Student: The target is a methylated-DNA--[protein]-cysteine S-methyltransferase from Actinomycetes: MHSTITTPDGPFTIIADDRWVLASGWTADPKALGGLIHPRLRAGLQPTGAELVMRQAVEAVDAYYAGDVEAPSTVPVRQQSGPYRERAWETLRLVKPGNPVSYTEFAQRSGSPAAVRAAAGACARNAAALFVPCHRVLRADGTLGGFRYGPELKRRLLDRELR

The starting binder is a nanobody: EVQLVESGGGLVQAGGFLRLSCELRGSTFDVNDMAWFRQAPGKEREFVAGMSIVAFYAEFVKGRFTISRDNAKSTVYLQMSSLKPEDTAIYFCARSDLFFGSFRAEEMDYWGRGTQVTVSS

Here is the predicted structure of the unmutated complex.
């Protein structure tokens, strides 16, 4: 099940099953977004039956833009990969708004301080933008680093969270 | 092994059109994060356009070039219109595995061999 809502940063699409948000991002293209979901999770998607999770997710995005920048952290999310990357996504969910971290610090928090490249890969492969806040990871020199939806949007999200 | 294969370059008159193609081989993705860079003689490579889920463009080409993709063919296209002699360069396809949406040359992991575009006055 997918839904596209309007935000101040443009259209935002959410893909969910009956229990979890599986993907989300600032695009109106649910097919491209669905390509980010692990095939096993994508194979379980239904056109209906995700109404409760979808309402919870939509309300959290609306609340985020209304100033409750913590609201997305409560939305159930599921992503599948190897053990390190799944741990890295769990670690990302703990990075608080207004308190971004470097790629090095993120790697350390994910249990492998030497694996900065693998930690960057977890950010790159994040299917559930905003709910798994990869935008809160920056280069050590304070420059933005990568973000699938572009550096201007990454900056706007970070600025919004400085409350 | 990951390979990027550019095609579609050539000689065209100012005001003309070209479509460049870049095929990704040796890797499978449902979403490609690929970019076009160019290098004129005596200059450094510069970002032209990039494609992830959304498209990004350098300021100097905004409105003249369009990047698109065909995931089934693992191919990214650069449709170039209103070409100027200043667009004369070798055009390179590039891919980053780690820094989607950044499009810095130093963060690209793979490069194609390039395809020459020559715009005559």
């Amino acid at each position: 099940m997918h839904s596209t809502i309007t935000t101040p940063d443009g259209p935002f699409t959410i893909i969910a099953d009956d229990r979890w948000v599986l993907a989300s991002g600032w695009t109106a293209d649910p097919k491209a977004l669905g390509g980010l979901i692990h095939p096993r999770l994508r194979a379980g998607l239904q056109p209906t039956g995700a109404e409760l999770v979808m309402r919870q997710a939509v309300e959290a995005v609306d609340a985020y833009y209304a100033g409750d920048v913590e609201a997305p952290s409560t939305v159930p999310v599921r992503q599948q990969s190897g053990p390190y990357r799944e741990r890295a996504w769990e670690t990302l969910r703990l990075v608080k708004p207004g308190n971004p971290v470097s790629y090095t610090e993120f790697a350390q928090r994910s249990g492998s301080p030497a694996a900065v490249r693998a930690a960057a890969g977890a950010c790159a492969r994040n299917a559930a933008a905003l709910f798994v806040p990869c935008h809160r990871v920056l280069r050590a020199d304070g420059t933005l680093g990568g973000f699938r939806y572009g550096p201007e949007l990454k900056r706007r999200l970070l600025d919004r969270e400085l409350r | 092994e990951v390979q990027l294969v550019e095609s579609g370059g050539g000689l065209v008159q100012a005001g003309g059109f070209l479509r460049l193609s870049c095929e990704l081989r040796g890797s499978t993705f449902d979403v490609n994060d690929m970019a076009w860079f160019r290098q004129a003689p005596g200059k450094e490579r510069e970002f032209v356009a990039g494609m992830s889920i959304v498209a990004f463009y350098a300021e100097f080409v905004k409105g003249r070039f369009t990047i698109s993709r065909d995931n089934a063919k693992s191919t990214v296209y650069l449709q170039m219109s209103s070409l100027k002699p200043e667009d004369t360069a070798i055009y390179f396809c590039a891919r980053s595995d780690l820094f989607f949406g950044s499009f810095r040359a130093e963060e690209m992991d793979y490069w194609g061999r390039g395809t020459q575009v020559t715009v005559s006055s």

Where do they meet?

Tutor: Numbering each chain sequentially, the nanobody's CDR1 touches target L36, and CDR2 lies against target T27, L36 and the loop from R148 to G150. CDR3 reaches target Y103, A120, A124, F147 and the arginines R117, R125 and R139. Every structure and outcome here is computed, with no measured affinity behind it.

Student: Binder F99, in CDR3, packs against target Y103 and A120. Does F99->T make the nanobody stick better?

Tutor: No, predicted binding is far worse, and no reliable pose emerges. Threonine is short and polar, so it probably cannot fill the space the ring occupies.

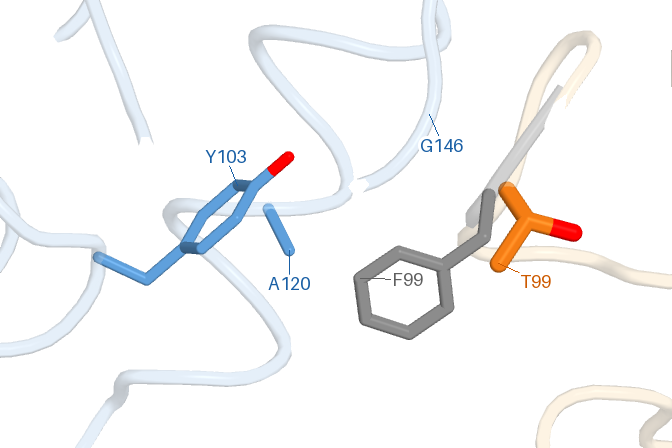
F99->T beside target Y103, A120 and G146, with the old side chain gray, the new one orange and target residues blue. Only one of the repeated predictions is pictured each time, with dashes for its possible hydrogen bonds; the description keeps to bonds found in a majority of the models.

Student: Next door, binder L98 rests on target R117 and A120. True or false: L98->Y strengthens binding.

Tutor: False; predicted binding gets weaker. Tyrosine keeps R117 but loses A120, suggesting that a long, flat ring fits this helix less well than leucine.

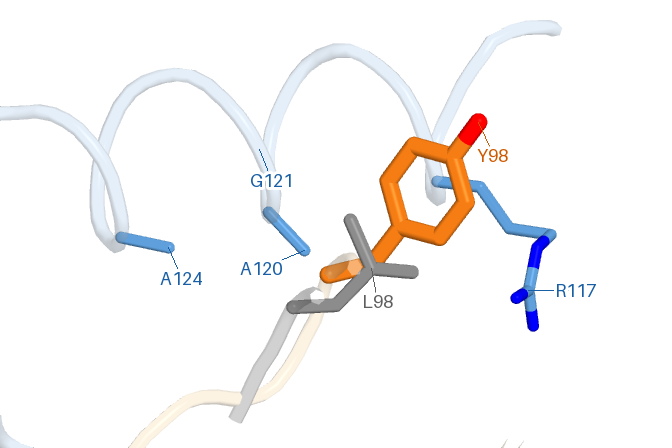
L98->Y near target R117, A120, G121 and A124.

Student: Does V31->F + L98->K leave binding unchanged? Binder V31, in CDR1, touches target L36, and L98 has its R117 and A120 contacts.

Tutor: No, modelled binding drops sharply, with no dependable pose. Lysine beside target R117 could be repelled, or phenylalanine could crowd L36; the pair cannot tell us which.

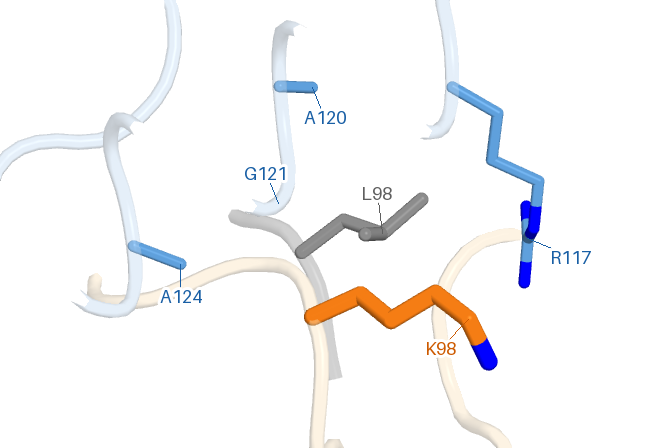
L98->K with target R117, A120, G121 and A124.

Student: Binder N32, also in CDR1, has no consistent target contact. Any binding penalty from N32->F?

Tutor: None; the prediction is a bonus, and this becomes the parent sequence. The ring only grazes target R125, and binder S102 loses its hydrogen bond to target R139, so the contacts do not explain the gain.

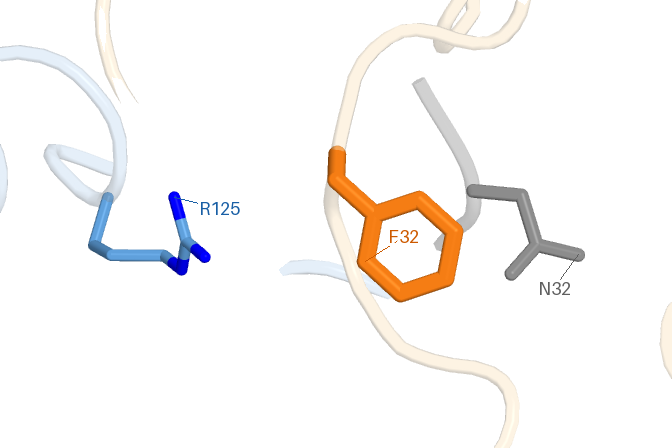
N32->F near target R125, with the old binder laid onto the new pose.

Student: In CDR2, binder F56 lies on target Y149 and G150, while in CDR3, E107 forms a salt bridge with target R139. Does F56->Y + E107->D improve the grip?

Tutor: No, it is predicted to bind worse, so neither change is kept. D107 retains the bridge, but Y56 has no stable contact and binder V54 leaves target Y149. The added hydroxyl may disturb CDR2 packing, though this variant does not isolate it.

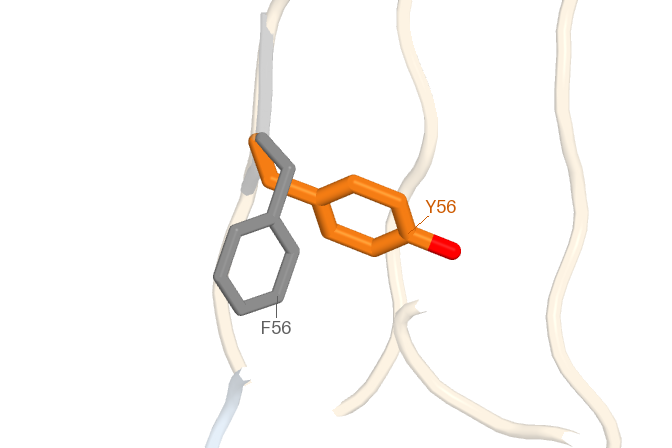
F56->Y, with the old binder laid onto the new pose and no target residue close enough to draw.

Student: Binder S52, in CDR2, just brushes target R148, and D97, in CDR3, has a backbone hydrogen bond with target R125. True or false: S52->T + D97->E strengthens binding.

Tutor: True, predicted binding improves, and both enter the parent sequence. T52 packs against R148 and hydrogen-bonds to its backbone. E97 keeps the backbone bond and adds a salt bridge to R125, although binder V31 loses target L36. Threonine's extra methyl and glutamate's longer reach could each help, so the credit stays with the pair.

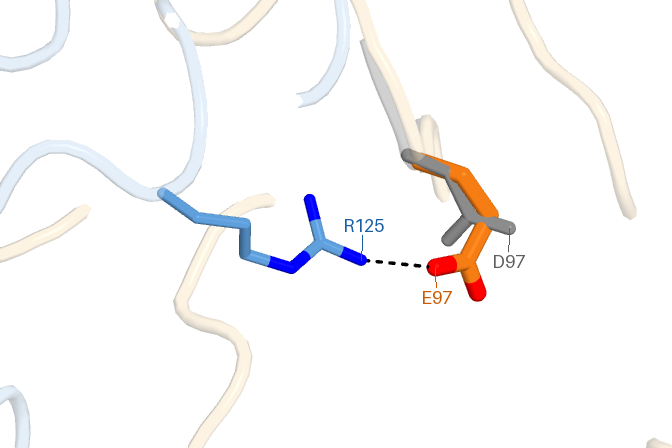
D97->E beside target R125.

Student: Binder V54, in CDR2, only skims target W26 and R148. Does V54->I leave binding unchanged?

Tutor: Yes, the prediction is about the same, and the parent sequence keeps valine. Isoleucine packs against target Y149, but an added contact need not bring an advantage.

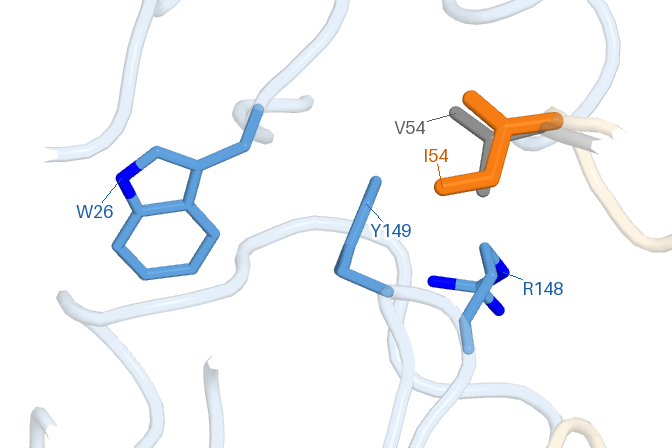
V54->I among target W26, R148 and Y149.

Student: Its neighbor I53 nestles among target T27, A32, L33, R148 and Y149. Any penalty from I53->A?

Tutor: Yes, a large predicted penalty. Alanine retains R148 and Y149 and makes a backbone-to-backbone hydrogen bond with R148, but loses T27, A32 and L33. Binder F56 shifts from target Y149 to P151, and E97 loses its backbone bond. New contacts, including a salt bridge from binder R104 to target D141, apparently cannot make up for an underfilled pocket.

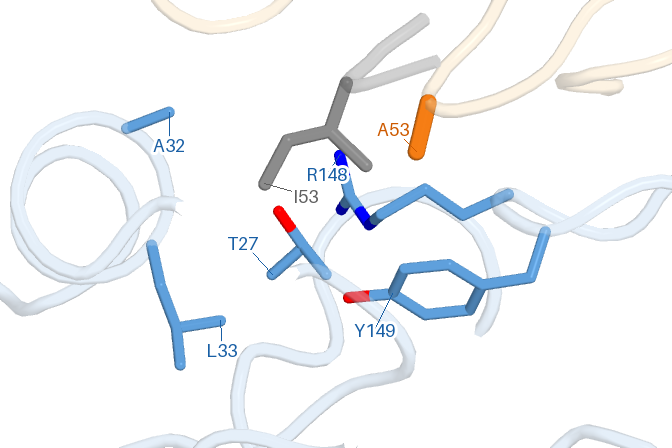
I53->A with target T27, A32, L33, R148 and Y149.

Student: With binder I53 in that same pocket, does I53->W make it stick better?

Tutor: No, computed binding is much worse. Tryptophan touches everything isoleucine does, plus target L36. However, binder F56 again trades target Y149 for P151, and L98 loses target A120, while the R104 bridge to D141 reappears. The bulky ring probably pushes the nanobody out of position, so fit seems to matter more than size.

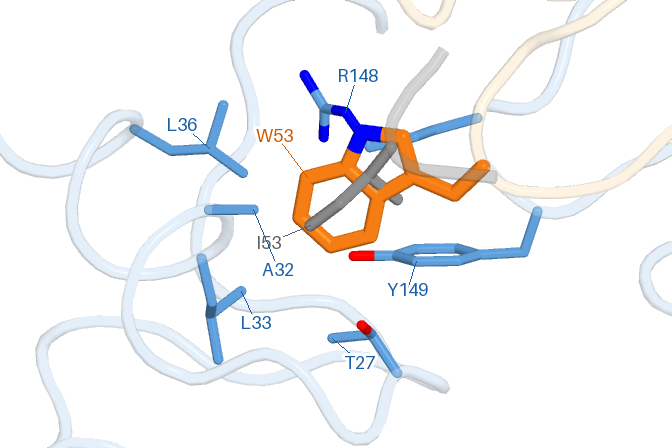
I53->W with target T27, A32, L33, L36, R148 and Y149.

Student: Binder E107 still pairs with target R139. True or false: E107->D alone strengthens binding.

Tutor: True, modelled binding improves, and D107 joins the parent sequence. The bridge persists, and binder F99 gains target G145. The shorter acid may draw CDR3 closer. This also casts suspicion on F56->Y in the earlier pair, although the parent sequence differs.

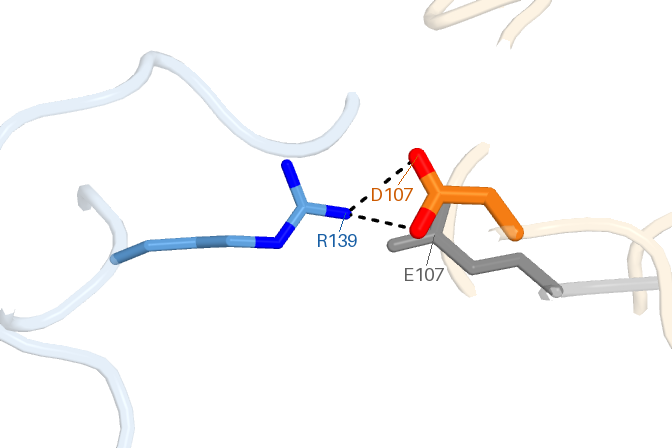
E107->D beside target R139.

Student: Does L98->G leave binding unchanged, with binder L98 still against target R117 and A120?

Tutor: No, predicted binding falls a long way. Glycine makes only faint contact with target R117, A120, G121 and A124. It removes the packing and may loosen the loop. Taken with tyrosine's result, this suggests a medium-sized aliphatic side chain fits best.

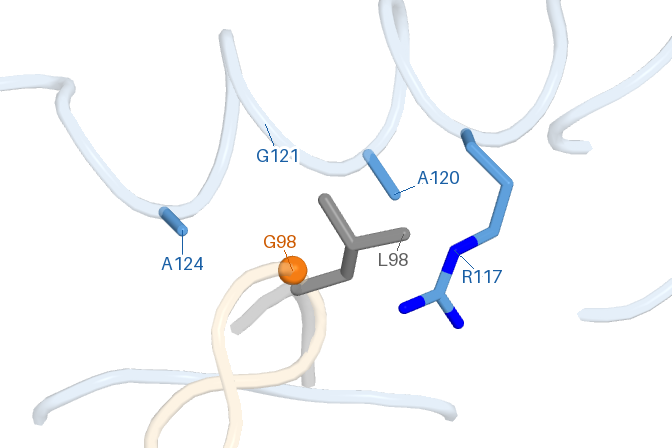
L98->G facing target R117, A120, G121 and A124.

Student: Binder F100, in CDR3, packs against target A124 and R125 and shares a backbone hydrogen bond with F147. Binder D107 bridges to target R139. Any penalty from F100->Q + D107->Y?

Tutor: Yes, the predicted penalty is heavy. Q100 keeps A124 and the backbone bond but loses R125. Y107 packs against R139 and hydrogen-bonds to it, without the charge pairing. Binder E97 also loses its bridge, and F99 loses target A120. Removing either the ring or the acid could be responsible.

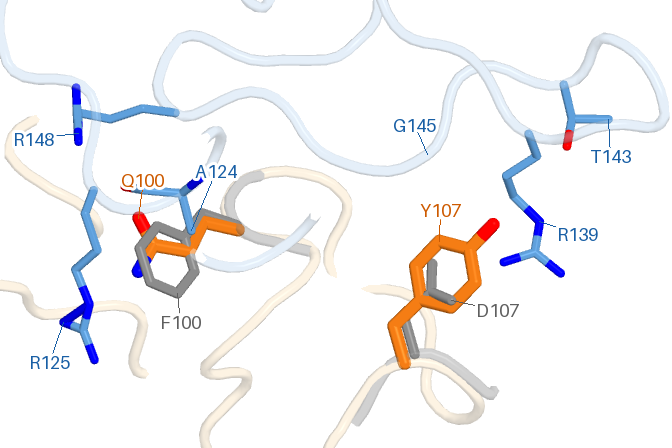
F100->Q + D107->Y with target A124, R125, R139, T143, G145 and R148.

Student: Binder I53 now touches target L36 as well as T27, A32, L33, R148 and Y149. Does I53->D give a better binder?

Tutor: No, it is expected to bind far worse, and no convincing pose forms. Despite the nearby target R148, the pocket is largely nonpolar, and stripping water from a carboxylate there is probably costly.

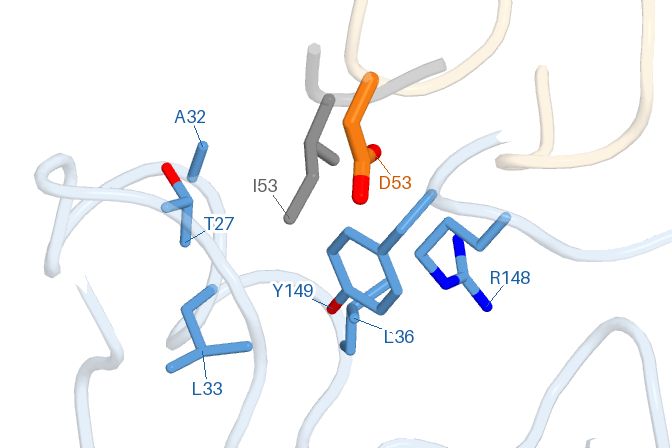
I53->D among target T27, A32, L33, L36, R148 and Y149.

Student: Binder F32 now rests on target L36, and R104, in CDR3, sits near the similarly charged target R139. True or false: F32->I + R104->I strengthens binding.

Tutor: False; predicted binding is essentially unchanged, and the parent sequence stays. Neither isoleucine holds a lasting contact, and binder E97 loses its backbone bond. Relief of repulsion might offset lost packing, or neither change may matter much.

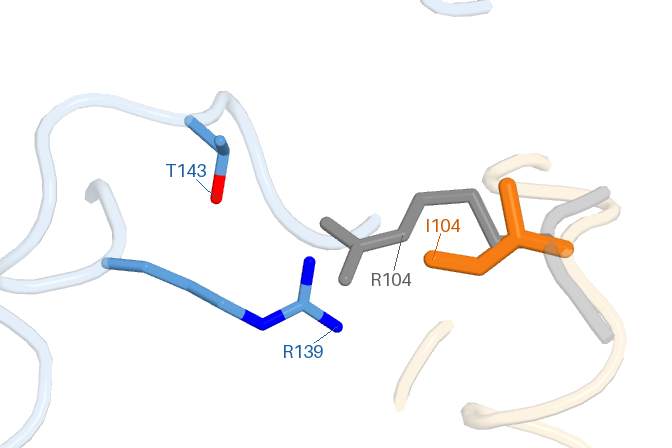
R104->I near target R139 and T143.

Student: Binder V31 has no regular contact at this point, and F56 lies on target Y149 and G150. Does V31->L + F56->I leave binding unchanged?

Tutor: No, computed binding goes down steeply. L31 reaches target A32, but I56 merely grazes target G150 and P151, and binder F99 loses target G145. A flat phenyl ring may suit that loop best, though both variants at position 56 carry a second change.

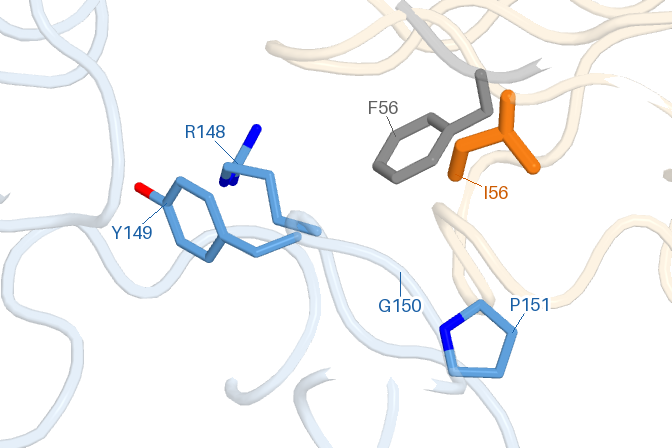
F56->I with target R148, Y149, G150 and P151.

Student: Any penalty from D107->N, where the binder's aspartate pairs with target R139?

Tutor: Yes, a severe one in the prediction. Asparagine makes no persistent contact. Binder E97 loses its hydrogen bond and bridge to target R125, and F99 leaves target Y103, although F100 gains target R148. Asparagine is nearly aspartate's shape, so the negative charge is probably what anchors this part of CDR3.

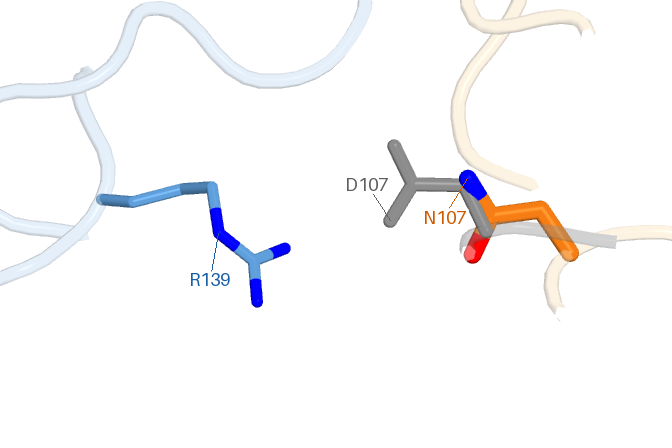
D107->N beside target R139.

Student: In CDR3, binder G101 lightly touches target F147, G150 and P151, and S102 brushes target G145 and G146. Does G101->S + S102->D make it stick better?

Tutor: No, predicted binding is far worse, without a credible pose. The loop may need glycine's small size or flexibility, or aspartate may sit poorly against the target backbone; the effects cannot be separated.

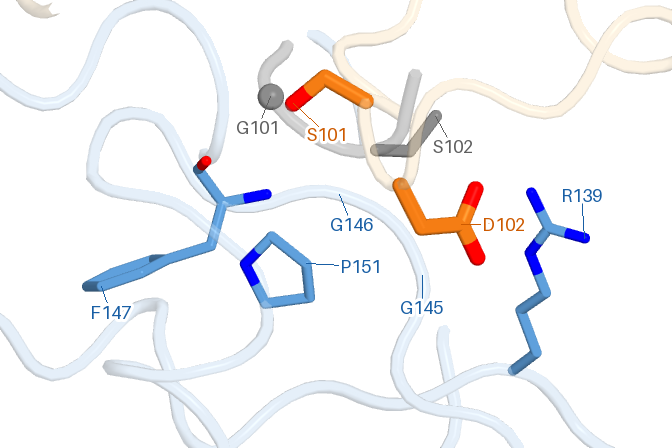
G101->S + S102->D with target R139, G145, G146, F147 and P151.

Student: Which design comes out best overall?

Tutor: The one carrying N32->F + S52->T + D97->E + E107->D. It is predicted to bind far better than the start, with a confidently modelled interface.

Its sequence is: EVQLVESGGGLVQAGGFLRLSCELRGSTFDVFDMAWFRQAPGKEREFVAGMTIVAFYAEFVKGRFTISRDNAKSTVYLQMSSLKPEDTAIYFCARSELFFGSFRAEDMDYWGRGTQVTVSS

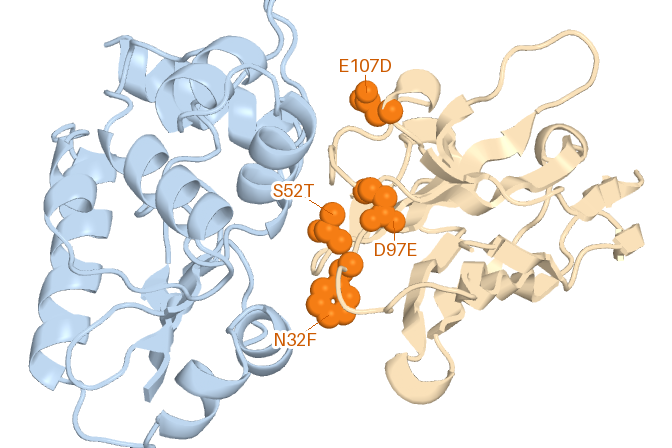
The whole final complex, with the target pale blue, the binder pale orange and side chains that differ from the start as orange spheres.

Student: So what does this target want from a binder?

Tutor: The predictions favor closely fitted nonpolar side chains together with acids facing the target's arginines. In CDR2, that means isoleucine at 53 in the pocket between target L33 and Y149, and probably phenylalanine at 56. In CDR3, it means leucine at 98 against target R117 and A120, and phenylalanine at 99 against Y103 and A120. Binder F100 packs on target A124 and R125, though it is never changed alone.

Among the acids, binder 107 favors aspartate opposite target R139. Binder E97, facing target R125, is favored as a pair with T52, which grips target R148. Binder D109 bridges to target R117 but is untested. Phenylalanine at binder 32 beats asparagine, though its ring may not be essential, and position 54 accepts valine or isoleucine.

The predictions argue against shrinking, enlarging or charging binder 53, putting glycine or tyrosine at 98, placing a small polar residue at 99, neutralizing 107, or swapping G101 and S102 together for serine and aspartate.